Interviewer: The target is 4-hydroxybenzoyl-CoA thioesterase from a Planctomycetaceae bacterium: MSSPFVYSQRVEFRDTDAAGVAHFSTFFIWMEEAEHAALRNIGTSVVAKRDGITMSWPRVAAKCDYKSPVRFEDLLEVHVSIEKLGTRSVTYHFVFYSGDRELAVGTITTVCCQLVDGKWTSADIPSDIRAKLESLVIAA

The starting minibinder is: GELRALILAFLEEAGEEFNFSEDLVDDMLEEVLEDAEEQMESPNKNLMFDVVVRHNGGEMYILRIDLSEYMQ

Designer: Every verdict on binding comes from evaluating predicted structures, so neither structures nor outcomes are measured.

Interviewer: What does Ser21Tyr/Glu31Tyr do to the binder?

Designer: Computed binding goes far down. In the starting template, loop residue Ser21 hydrogen-bonds to the backbone of target Trp120, and Glu31 on helix 2 forms a salt bridge with target Lys84. The tyrosines may be too bulky, but the design has no reliable placement to inspect.

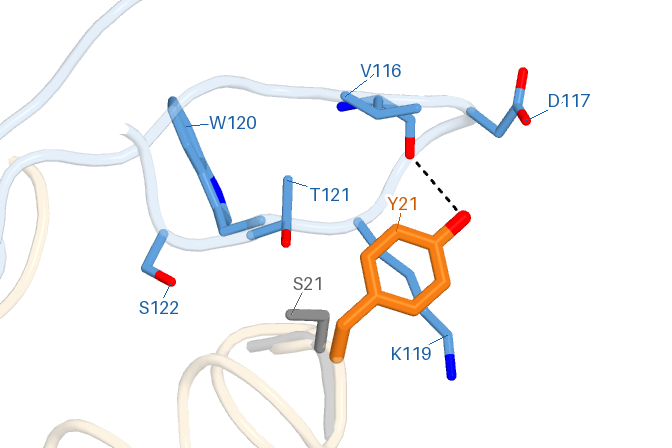
Ser21Tyr near target Trp120 and Thr121, with the old side chain gray, the new one orange and target residues blue. Only one of the repeated predictions is pictured each time, with dashes for its possible hydrogen bonds; a bond that most other predictions lack is treated as absent in the text.

Interviewer: And Asp23Asn/Asn56Leu?

Designer: It ranks higher and becomes the template. On helix 2, Asp23 only grazes target Ser122, whereas Asn23 hydrogen-bonds to its backbone and side chain. Loop residue 56 trades a hydrogen bond with target Ser56 for packing against target Trp120, whose ring suits leucine. Either mutation could be responsible.

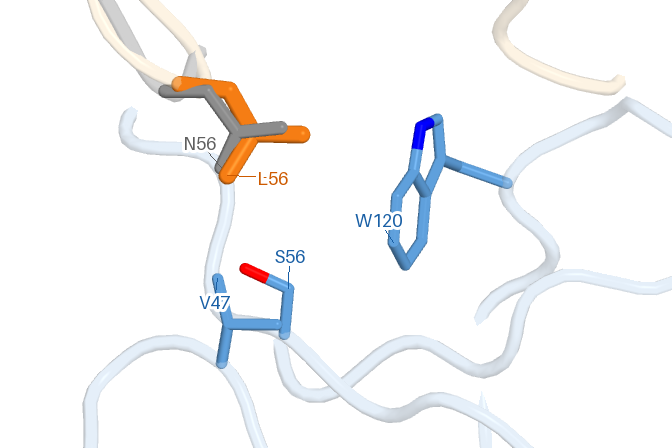
Asn56Leu with target Val47, Ser56 and Trp120.

Interviewer: How does Asn19Phe/Arg54Lys compare?

Designer: It underperforms badly in silico, and its position on the target is uncertain. The template's loop residue Asn19 pairs backbones with target Trp120. Arg54, on strand 1, does likewise with target Arg59 and forms a salt bridge with target Glu32. Lysine keeps the charge, though perhaps not the reach.

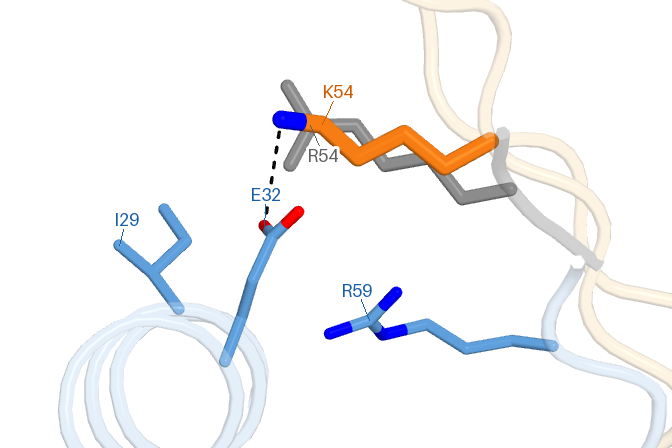
Arg54Lys with target Ile29, Glu32 and Arg59.

Interviewer: What about Phe18Val/Val32Arg/His55Asp?

Designer: That ranks far lower, with no dependable complex. In the template, Phe18 on helix 1 brushes target Trp120, Val32 on helix 2 meets target Val60, and loop residue His55 lies against target Pro58 and Trp120. Charges at 32 and 55 probably suit those nonpolar surfaces poorly.

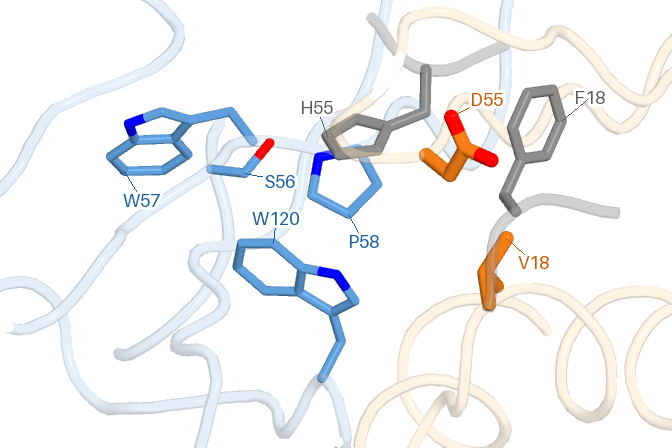
His55Asp and Phe18Val near target Pro58 and Trp120.

Interviewer: Ser21Leu/Val52Leu/Met60Ile?

Designer: It is expected to hurt greatly, and no clear binding arrangement emerges. Leu21 lacks serine's hydrogen-bonding hydroxyl. The template's Val52 and Met60, on strands 1 and 2, both rest on target Phe28, where shape may matter as well as hydrophobicity.

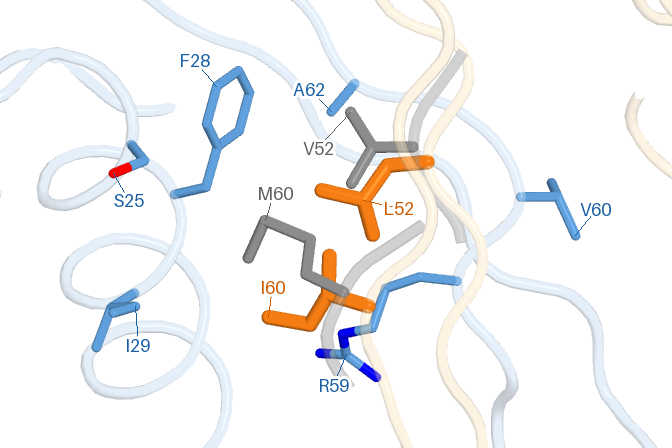
Val52Leu and Met60Ile around target Phe28, Ile29 and Ala62.

Interviewer: Where does Val32Leu/Asp50Leu/Arg54Ala rank?

Designer: Far lower. Leu32 adds contact with target Ala61, and Leu50 on strand 1 with target Phe28. But Ala54 loses the salt bridge to target Glu32 and the backbone bond to target Arg59, while binder Val52 and Met60 leave target Phe28. Those losses plausibly outweigh the new packing.

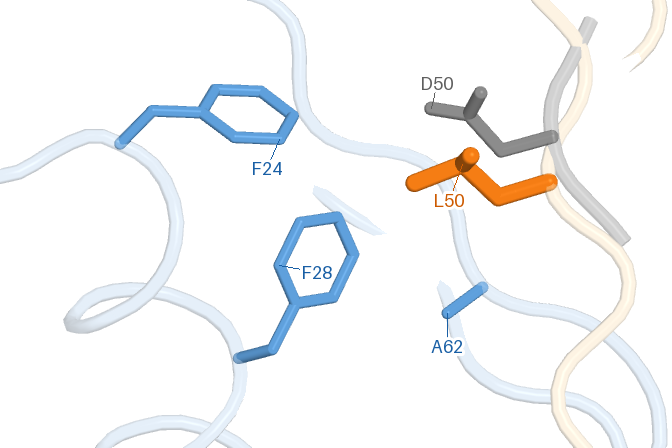
Asp50Leu with target Phe24, Phe28 and Ala62.

Interviewer: What happens with Met28Leu/Glu31Asp?

Designer: Computed binding goes down. On helix 2, residue 28 exchanges target Pro58 for target Val111, and the shorter Asp31 loses the hydrogen bond to target Ser89. Binder Arg54 also loses its backbone pairing, which may contribute.

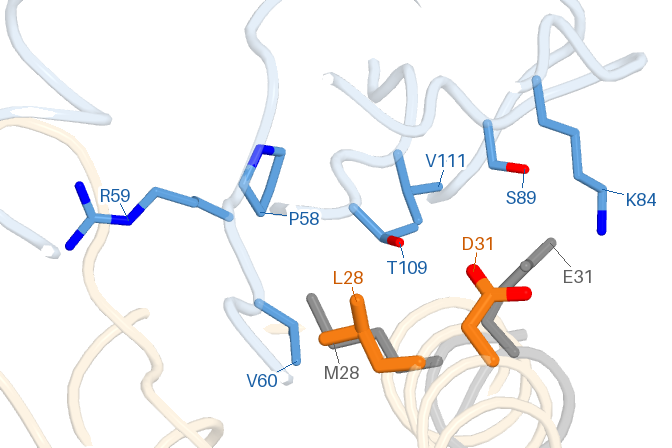
Glu31Asp and Met28Leu near target Pro58, Val60, Ser89 and Val111.

Interviewer: And Asp50Pro/Met60Ser?

Designer: The design ranks much lower. Pro50 gives up target Phe24, and little Ser60 cannot replace methionine against target Phe28 and Ile29. Proline also lacks a backbone amide hydrogen, so it may disturb the strand.

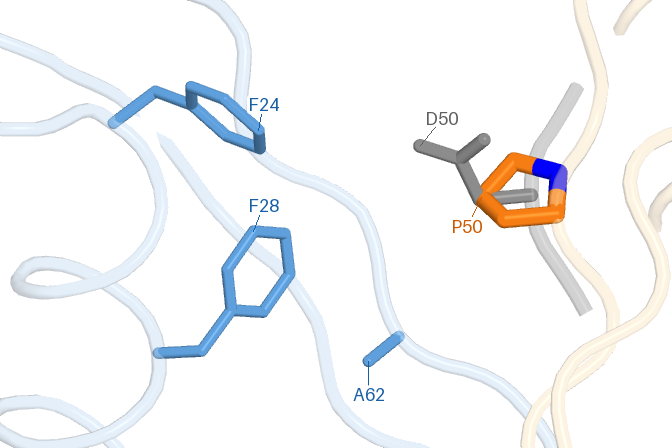
Asp50Pro with target Phe24, Phe28 and Ala62.

Interviewer: How about Asn23Asp/Asp50Pro/Met60Pro?

Designer: It underperforms severely in silico. The binder shifts, Asp23 loses the hydrogen bonds to target Ser122, and the strands lose packing on target Phe24, Phe28 and Ile29. A proline in each strand probably distorts the sheet.

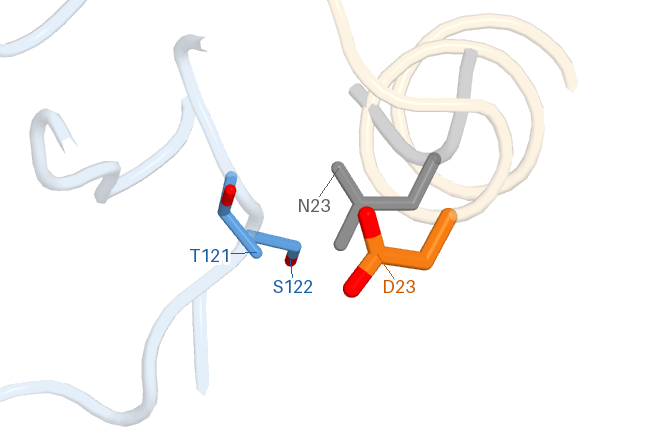
Asn23Asp beside target Thr121 and Ser122.

Interviewer: What does Leu24Tyr/Glu31Arg do?

Designer: It sends computed binding sharply down. On helix 2, Tyr24 keeps leucine's contacts with target Val111 and Cys113, but trades target Trp120 and Ser122 for target Pro58. Arg31 loses the bond to target Ser89. Binder Met28 leaves target Pro58 and binder Arg54 loses its backbone pairing, suggesting crowding by the ring.

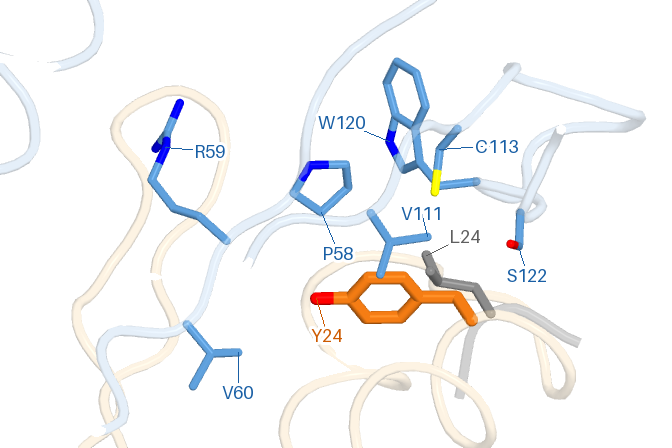
Leu24Tyr among target Pro58, Val111, Cys113 and Trp120.

Interviewer: Asp27Tyr/Asp35Glu?

Designer: It ranks about level, so the template stays. On helix 2, Tyr27 replaces a salt bridge to target Arg88 and a hydrogen bond to target Ser122 with packing on both and on target Val111. The longer Glu35 hydrogen-bonds to target Thr109. Gains and losses may cancel.

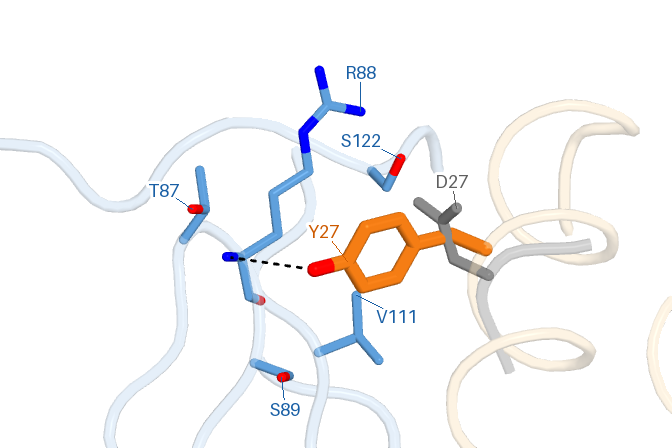
Asp27Tyr near target Arg88, Val111 and Ser122.

Interviewer: How does Leu24Ala/Glu34Ile fare?

Designer: Computed binding is essentially unchanged, and neither mutation is kept. Ala24 gives up leucine's contacts and touches target Thr121, while Ile34, also on helix 2, loses a salt bridge to target Lys84. Binder Met28 now reaches target Val111, perhaps compensating.

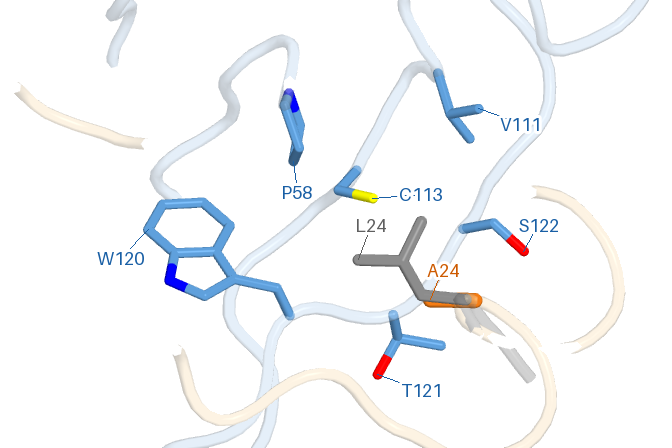
Leu24Ala among target Val111, Cys113, Trp120 and Thr121.

Interviewer: And Ser21Leu/Arg64Leu?

Designer: The pair is expected to hurt a great deal, and gives no trustworthy placement. It removes the serine hydroxyl beside target Trp120 and the strand 2 arginine lying against target Phe24. Each design replacing Ser21 ranks far lower, though none changes it alone.

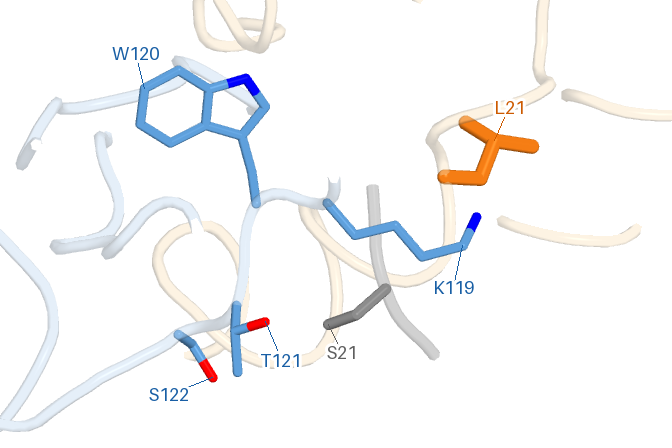
Ser21Leu, overlaid on the template's pose, near target Trp120 and Thr121.

Interviewer: What about Leu47Lys/Gly58Glu?

Designer: It performs about equally in silico, and the template stands. Neither loop position makes lasting contact with the target before or after, which probably explains the tolerance for charge.

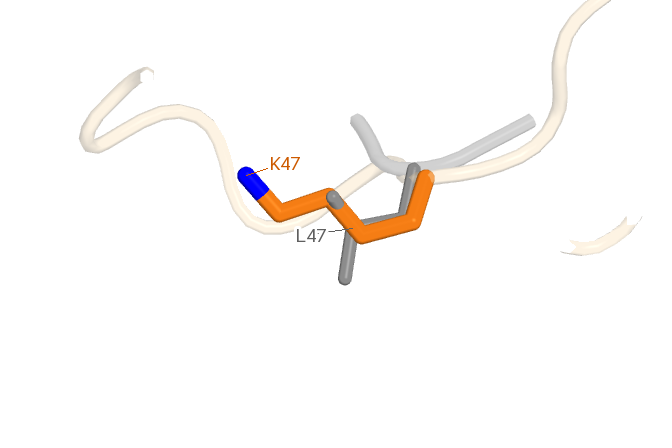
Leu47Lys, with no target residue near enough to draw.

Interviewer: Val32Ile/Leu56Asn?

Designer: That ranks lower. Ile32 still meets target Val60, but Asn56 only skims target Trp120, where leucine packs. Binder Met28 and Val53 also lose their respective contacts with target Pro58 and Val60. This supports leucine at 56 without isolating it.

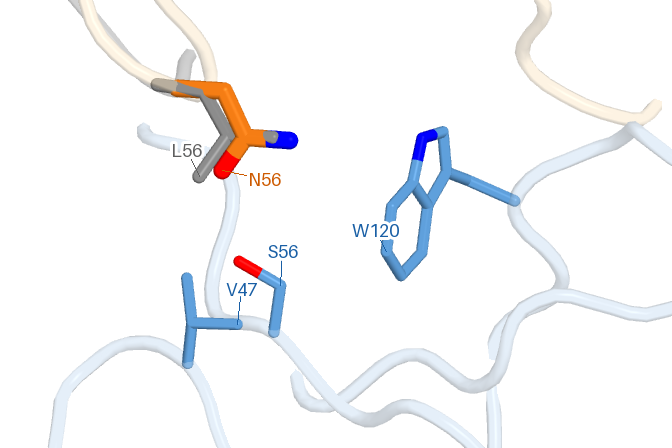
Leu56Asn with target Val47, Ser56 and Trp120.

Interviewer: What comes of Phe18Asp/Leu24Phe/Arg64Trp?

Designer: Computed binding goes steeply down, leaving the complex unresolved. In the template, Phe18 and Leu24 lie by target Trp120, and Arg64 by target Phe24. The new charge or larger rings might fit poorly, but no contacts settle it.

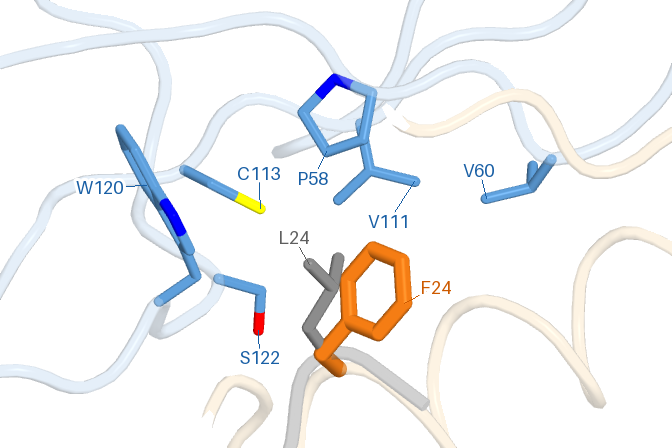
Leu24Phe among target Val111, Cys113 and Trp120.

Interviewer: And Glu31Ala/Met48Arg/Asp50Gln?

Designer: It outperforms the template in silico and replaces it. Ala31 loses the bond to target Ser89, residue 48 on strand 1 still has no stable partner, and neutral Gln50 keeps contact with target Phe24. Binder Val52, Arg54 and Met60 gain packing on target Phe24, Phe28 and Ser25, respectively. The sheet may sit better, though no single mutation can take the credit.

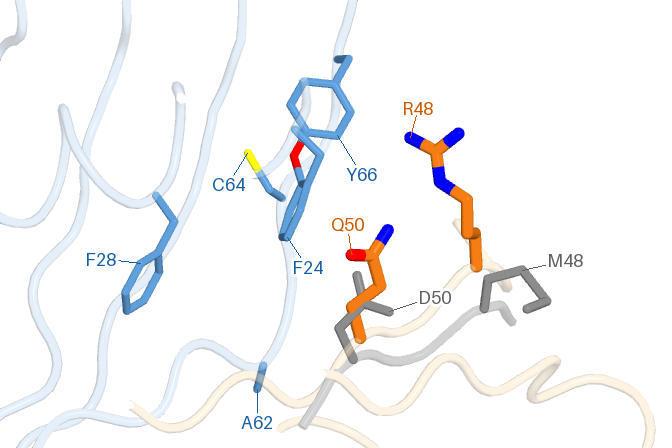
Asp50Gln and Met48Arg with target Phe24, Phe28 and Ala62.

Interviewer: How does Glu12Gln/Asp35Leu/Ser68Arg compare?

Designer: It is expected to hurt. Positions 12, on helix 1, and 68, in a loop, stay off the interface. Residue 35 moves from target Ala62 to target Thr109, and binder Met60 loses target Ile29. Other contacts appear, so the cause is unclear.

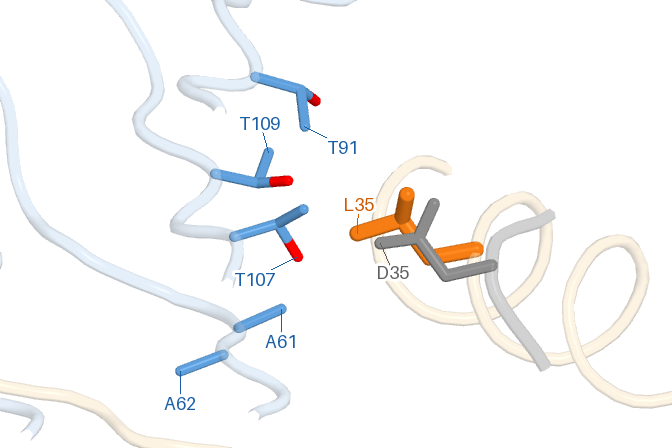
Asp35Leu near target Ala62 and Thr109.

Interviewer: Which design is best overall?

Designer: The one carrying Asp23Asn/Glu31Ala/Met48Arg/Asp50Gln/Asn56Leu, which ranks far higher than the start and has a confidently predicted interface: GELRALILAFLEEAGEEFNFSENLVDDMLEAVLEDAEEQMESPNKNLRFQVVVRHLGGEMYILRIDLSEYMQ

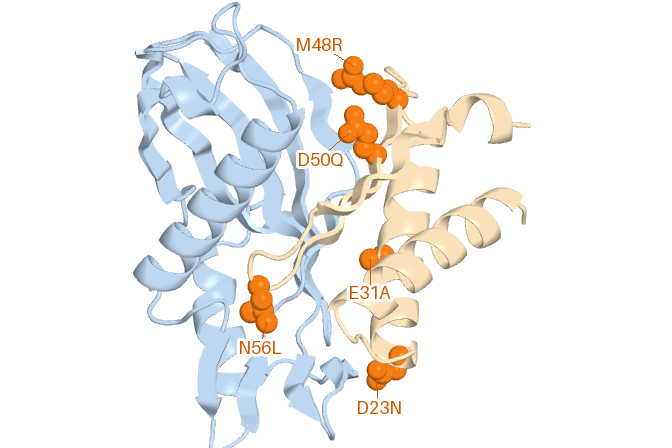
The final complex, with the target pale blue, the binder pale orange and side chains that differ from the start as orange spheres.

Interviewer: What does this target want from a binder?

Designer: The predictions favor backbone pairing in two places: binder Asn19 and Ser21 with target Trp120, and binder Val52 and Arg54 with target Ala61 and Arg59. They favor a small hydroxyl side chain at 21, a neutral amide at 23 for target Ser122, and arginine at 54 for target Glu32.

Around those bonds they favor nonpolar packing. Binder Phe20, His55 and Leu56 gather around target Trp120, while binder Gln50, Val52 and Met60 cover the patch formed by target Phe24, Phe28 and Ile29. Helix 2 is more forgiving, accepting alanine at 24 or 31 and the loss of salt bridges at 27 or 34.

Because the mutations come in groups, each preference is an inference. With that caution, the predictions argue against bulk at 21, aromatic rings at 24, charges at 32 or 55, shorter side chains at 54 and prolines in the strands.